Substitutions in a minibinder against a bacterial tyrosine phosphatase domain protein

The target is a bacterial tyrosine specific protein phosphatases domain-containing protein.

Target sequence: MIRIPDTRLHVGGKVDAELRHDDAWAVVNTAKTVHCEIMGWGNRPPSDHPKYVELEDGQLLSFNWVDGAAYLFDFQDRGVERFTRALDFIDRWYPTKDILINCDQGQSRSPTVALLYLAKRLGTLPDTSFAHARESFQVIYPPYAPKGIADFVSTSWNEIR

Starting binder sequence: MSEFEELFREAEELAIELNAAIRSGERKSDKTEADLNEFHDALAELTELLQSDPEEYASDRSPAELQDMIARWQEVIRKIRAQ

Computed backbone of the complex, before any changes:
Amino acid sequence: MIRIPDTRLHVGGKVDAELRHDDAWAVVNTAKTVHCEIMGWGNRPPSDHPKYVELEDGQLLSFNWVDGAAYLFDFQDRGVERFTRALDFIDRWYPTKDILINCDQGQSRSPTVALLYLAKRLGTLPDTSFAHARESFQVIYPPYAPKGIADFVSTSWNEIR
Amino acid sequence: MSEFEELFREAEELAIELNAAIRSGERKSDKTEADLNEFHDALAELTELLQSDPEEYASDRSPAELQDMIARWQEVIRKIRAQ
């Protein structure tokens, strides 16, 4: 788990998601593996369940994202809405809690959400484009290695506020 | 070439085909939310498989399990195209 300097944001992997049980932390889970663990679904979420894609429960927000093609982040044409919900959730808890954003390895999904919060809400990264924000973020968070989530966020950059 | 290696190659071809089918069919208005979740899950499962190590995946699984998954993914593709 790595803290983003001068912020309450932390980026982590699957093992760090146990912080969802600690009241001092608000957690955004961005990994299907952890989402299924939270819901008790093993490896396959039920396709007709109302929490198939996402769950919000108090200080926990959880998404079933897989680190693949951009389509997997724009399910039902609601990608912008879901990323915006993640940023709003972080705003809600940021004044009083430490924030963890986790995926499986802390390299793609979760750091992308942190990058968005820094650029769109805190104003500590450029909001001109994903490419500009990424250049600065890579210095702050050297492990950053996004896949198809970068394509989605880049295309939707001005729509995610 | 092991049976698992052949099945992984088949899965690679299916991932290309499924992605193409979703892109061509995603504007169909007769799809339910459960249908869209099923299509998403199939692509997510294929993605997870193709990012795994075939030897490690095969260490505690039978070829029949992967064959069954491939059959399900083929059925998803047919469902997308039938609409």

All structures and outcomes here are computed predictions, plausible but untested by experiment.

The first step made D41F/A44S/E48N in the binder's second helix. D41 and E48 had formed salt bridges with target K32, D41 had also touched target Y52, and A44 and E48 had rested on target V66. The variant was predicted to bind far worse than the starting baseline and could not be placed reliably. Removing both acidic partners of the lysine was a likely cause.

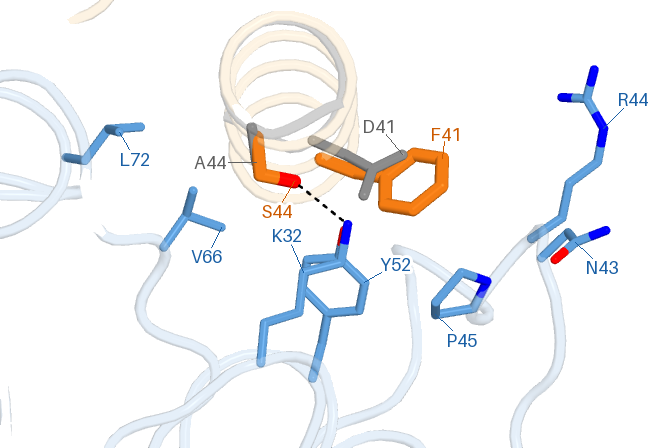
D41F and A44S near target K32, Y52 and V66, with old side chains in gray, new ones in orange and target residues in blue. Throughout, dashed lines are the polar contacts of just the one model drawn; the text follows the consensus of the predictions, so the two can differ.

Next came N37F/T47I. Binder N37 had hydrogen-bonded to the target's S47 backbone and lain against its Y52 and F75, while T47 had touched target V66. The pair was predicted to be very damaging, leaving the binding mode uncertain. Phenylalanine cannot reproduce the amide's hydrogen bond, which may explain the loss.

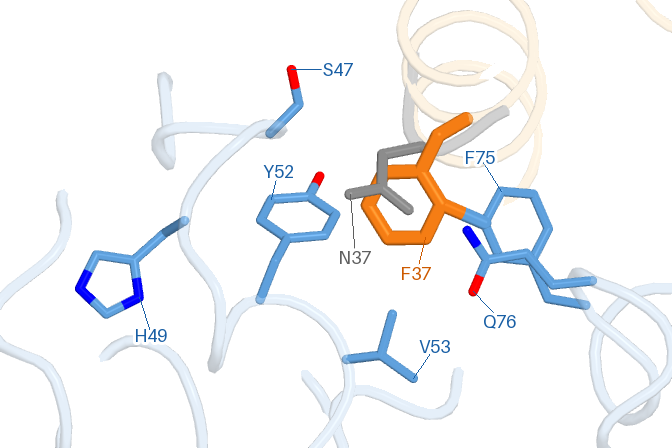
N37F beside target S47, Y52 and F75.

Step three tried L36Y/E45D/R72K. L36 had contacted target F75, E45 had paired with target R44, and R72, in the fourth helix, had sat near that same positive charge. Predicted binding was worse. Y36 reached target F75 and Q76, D45 bridged target K32 and R44, and K72 made no lasting contact. However, binder I22, N37 and H40 lost packing on target Y71, F75 and L72, respectively, perhaps outweighing the gains.

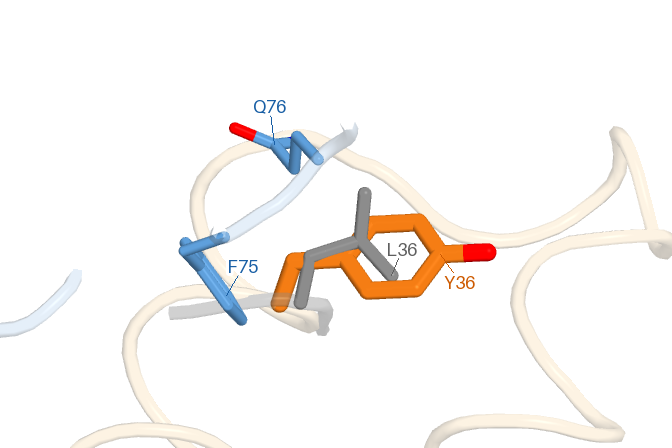
L36Y with target F75 and Q76.

N37Q/H40L/L43W changed the middle of the second helix. Near N37 and its bond to target S47, H40 had hydrogen-bonded to target Y52 and the L72 backbone, and L43 had nestled against target Y71 and L72. This variant was predicted to bind much worse, with no dependable placement. Leucine lacks histidine's polar atoms, and the other replacements may have been too large.

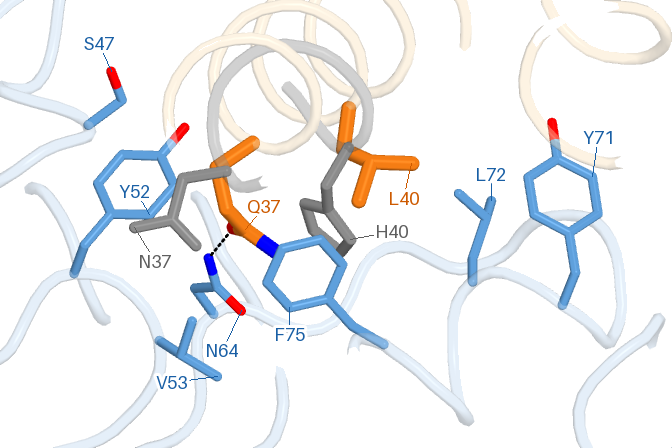
N37Q and H40L among target S47, Y52, L72 and F75.

L43P/E45Q replaced the leucine on target Y71 and L72 and the glutamate paired with target R44. The prediction was again far worse, and no clear complex emerged. Proline probably disrupted the helix, while glutamine gave up the complementary charge.

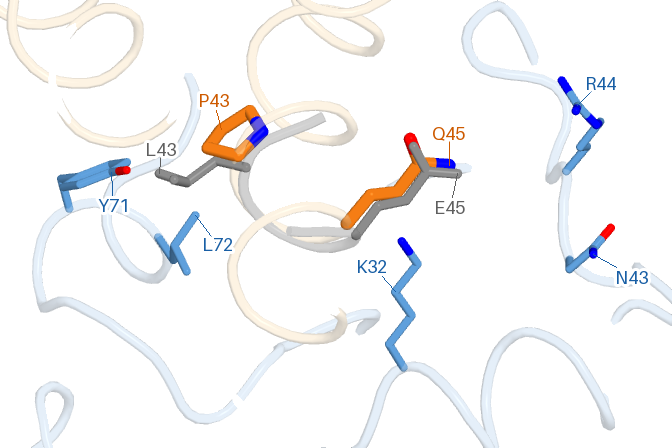
L43P and E45Q near target R44, Y71 and L72.

The sixth step was E26L/A34F/N37D. E26, in the first helix, had lain near the like charge of target D77, A34 had grazed target S47 and D48, and N37 had bonded to the S47 backbone. The set was predicted to be severely damaging and gave no trustworthy pose. Aspartate cannot donate asparagine's hydrogen bond, and phenylalanine may have crowded the target loop.

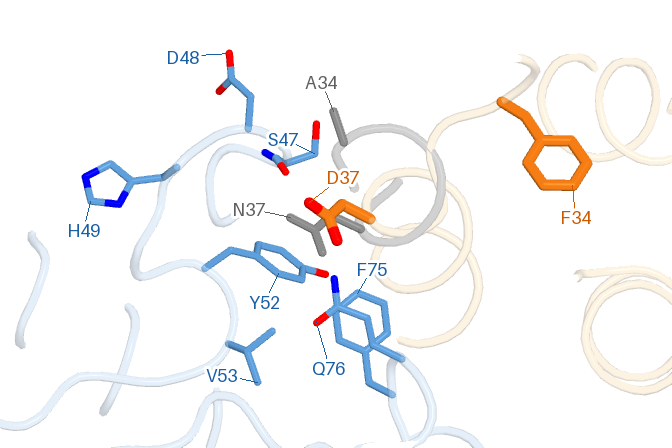
N37D and A34F, laid onto the earlier design's pose, by target S47, D48 and Y52.

In E33D/A44V, the old glutamate had touched target Q76 and the alanine target V66. This design was predicted to bind better and became the baseline. D33 only brushed the target, but V44 contacted both its K32 and V66, plausibly filling spare room. In the first helix, N19 took over target Y71 from I22, and R23 and E26 gained hydrogen bonds to the target backbone at D74 and Q76. Binder N37 and H40 lost their packing on target F75 and L72. Either substitution could have contributed.

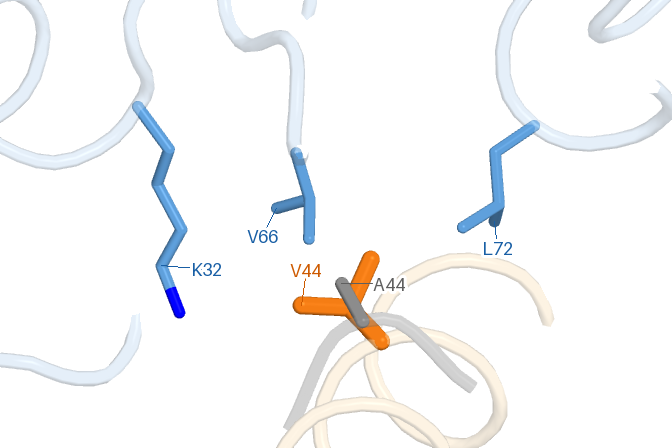
A44V with target K32, V66 and L72.

H40G/D41S followed. H40 had lain on target Y52 and F75, and D41 by now had a salt bridge with target R44. Binding was predicted to be far worse than for the new baseline, with the binder's position unresolved. The small replacements presumably surrendered both ring packing and charge pairing, and glycine also tends to loosen helices.

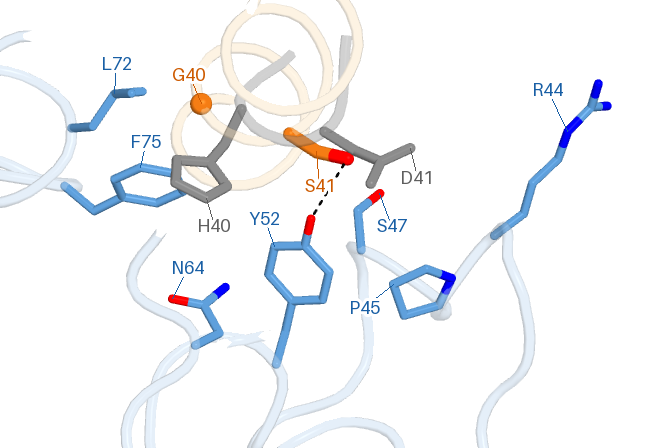
H40G and D41S near target R44, Y52 and F75.

Step nine, L36R/V44A, altered the leucine on target F75 and Q76 and the valine on target K32 and V66. It was predicted to be damaging. R36 found no stable partner, and A44 retained only V66. Binder D41 and E48 regained contacts with target K32 and V66, but the first helix's recent gains vanished. That fits a useful role for valine, although the arginine may share the blame.

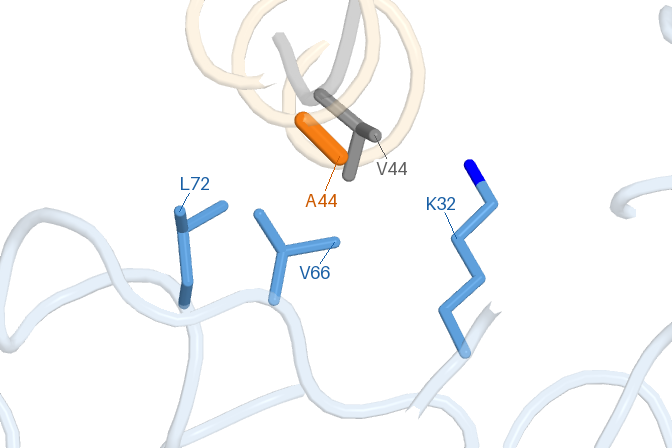
V44A facing target K32, V66 and L72.

A15I/S52T/K79R involved peripheral positions. A15, in the first helix, had just reached target Y71, while S52 in a loop and K79 in the fourth helix had no persistent target contacts. The combination was predicted to be advantageous and was carried forward. I15 still only skimmed Y71 and the others stayed clear, so the contacts do not explain the gain.

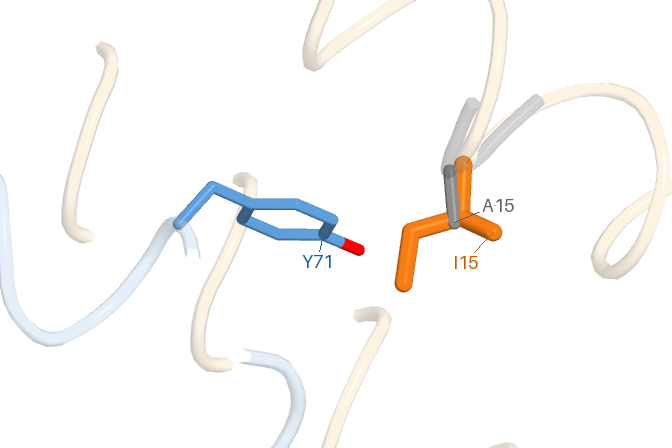
A15I next to target Y71.

Then came N37I/L43F, where N37 had engaged target S47 and Y52, and L43 target Y71 and L72. The variant was predicted to bind much worse. F43 added target A69 to its contacts, but I37 merely leaned on S47, without hydrogen bonds. Binder N19 and R23 also let go of target Y71 and D74. Extra nonpolar bulk apparently could not replace the polar fit.

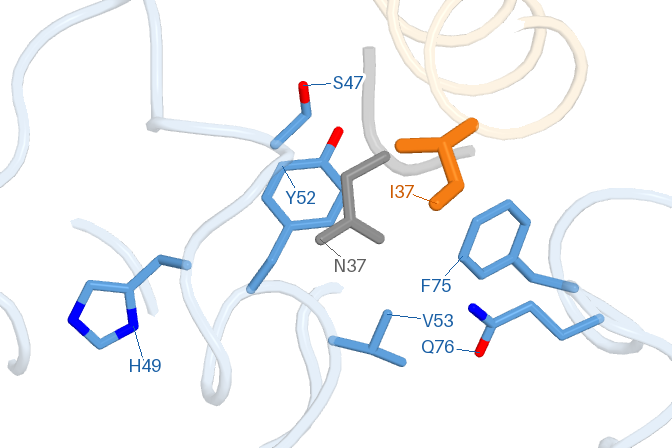
N37I against target S47 and Y52.

Step twelve introduced S29G/L36Q/D68E. L36 had covered target F75 and Q76, whereas S29 in a loop and D68 in the fourth helix had stood clear. Predicted binding was better, making this the baseline. Q36 kept F75 and hydrogen-bonded to Q76, though binder R23 lost its bond to the target D74 backbone and D41 its packing on target R44. Glutamine may suit this half-aromatic, half-polar spot, but G29 and E68, still out of contact, could have helped indirectly.

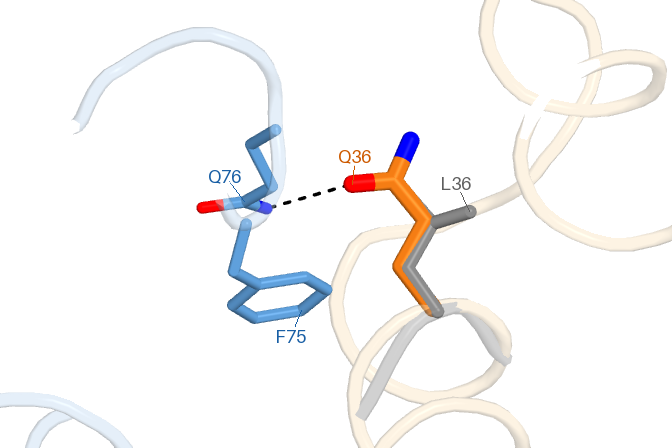
L36Q alongside target F75 and Q76.

G25V/Q36L/Q83A replaced that glutamine on target F75 and Q76, plus noncontacting residues in the first helix and at the chain's end. The result was predicted to bind worse. L36 touched both target residues without a hydrogen bond, and V25 and A83 made no steady contact. Binder D33 picked up a bond to target Q76, while D41 stopped packing on target Y52. This supported glutamine at 36 without isolating its effect.

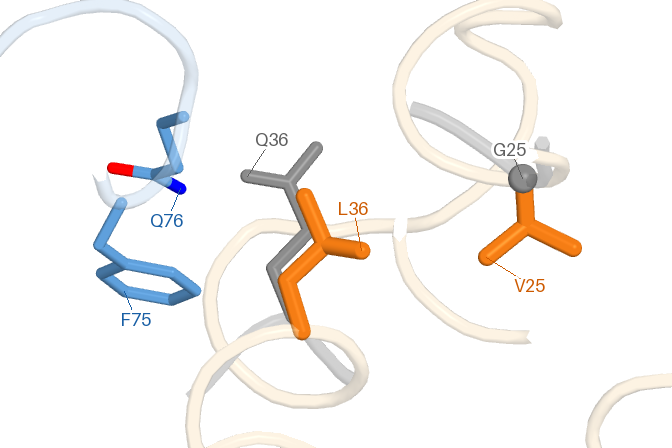
Q36L and G25V, shown with target F75 and Q76.

Q36Y/N37I/T47S changed the amides bonded to target Q76 and S47, and the threonine now resting on target L72. It was predicted to be highly damaging, and no convincing arrangement was found. As in step eleven, isoleucine could not supply asparagine's side-chain hydrogen bond, a plausible shared cause.

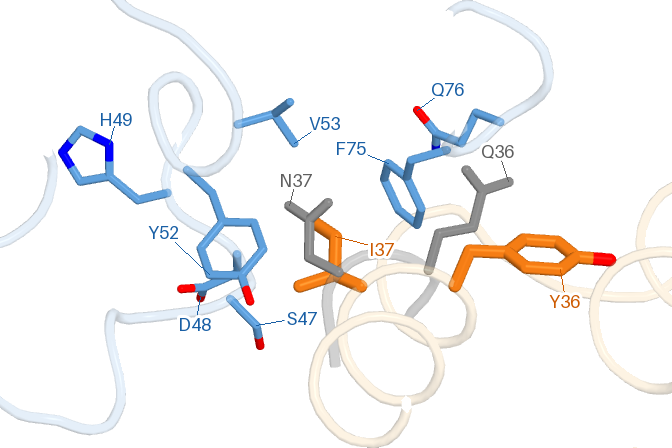
Q36Y and N37I near target S47, Y52, F75 and Q76.

In D33E/Q36T/H40N, D33 had grazed target Q76, Q36 had bonded to it, and H40 had lain against target Y52 and F75. The variant was predicted to bind far worse, in an uncertain orientation. Threonine was probably too short to reach Q76, and asparagine offered less surface to the aromatic rings.

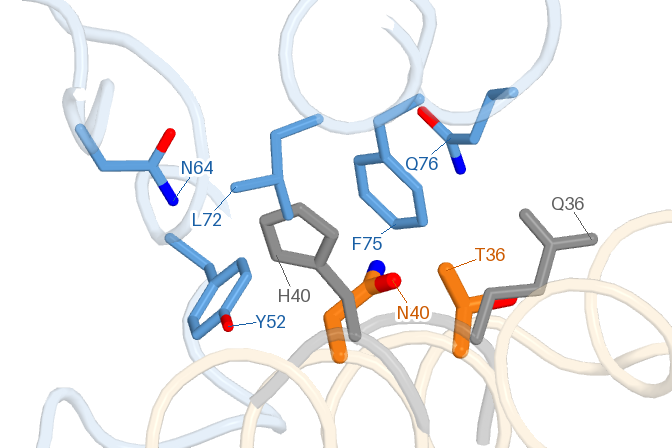
Q36T and H40N, laid onto the earlier design's pose, by target Y52, F75 and Q76.

Step sixteen tried N19Q/R23H/Q36R. N19 had touched target Y71, R23 had formed a salt bridge with target D77, and Q36 had engaged target F75 and Q76. Predicted binding was much worse. Q19 kept Y71, but H23 lost steady contact, and R36 touched F75 and Q76 without a hydrogen bond. Losing these polar links likely mattered.

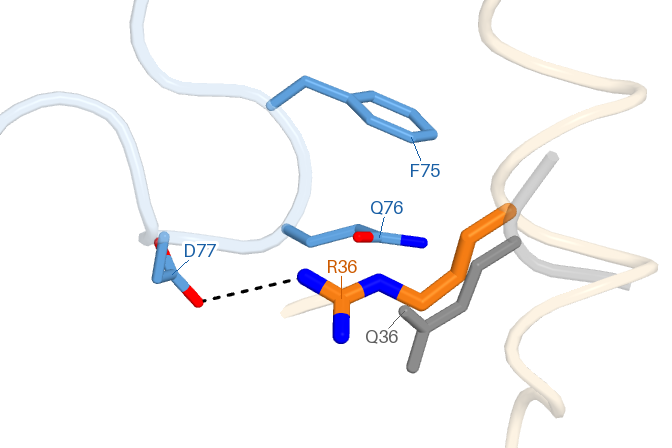
Q36R near target F75, Q76 and D77.

The best design was therefore that of step twelve, which carried A15I/S29G/E33D/L36Q/A44V/S52T/D68E/K79R and was predicted to bind far better than the start, with a confidently modelled interface.

Final binder sequence: MSEFEELFREAEELIIELNAAIRSGERKGDKTDADQNEFHDALVELTELLQTDPEEYASDRSPAELQEMIARWQEVIRRIRAQ

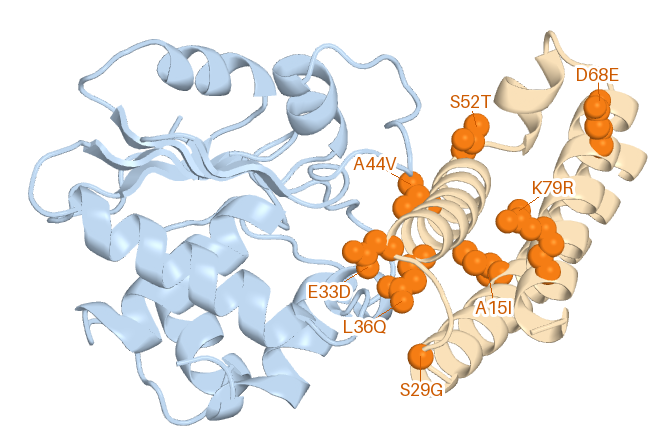
The final complex, with the target in pale blue, the binder in pale orange and side chains that differ from the start as orange spheres.

For this target, the predictions favor a helix with asparagine at 37 to bond to the target's S47 backbone, histidine at 40 against its Y52 and F75, and leucine at 43 on its Y71 and L72. They favor acidic side chains at 41, 45 and 48 facing target R44 and K32, valine at 44 on target K32 and V66, and glutamine at 36 for target F75 and Q76. In the neighbouring helix, N19 on target Y71 and R23 paired with target D77 appear worth keeping. They disfavor replacing N37 or H40, neutralizing the acids, putting proline or aromatic bulk at 43, and using arginine or tyrosine at 36. Because substitutions always came in groups, each of these preferences remains an inference.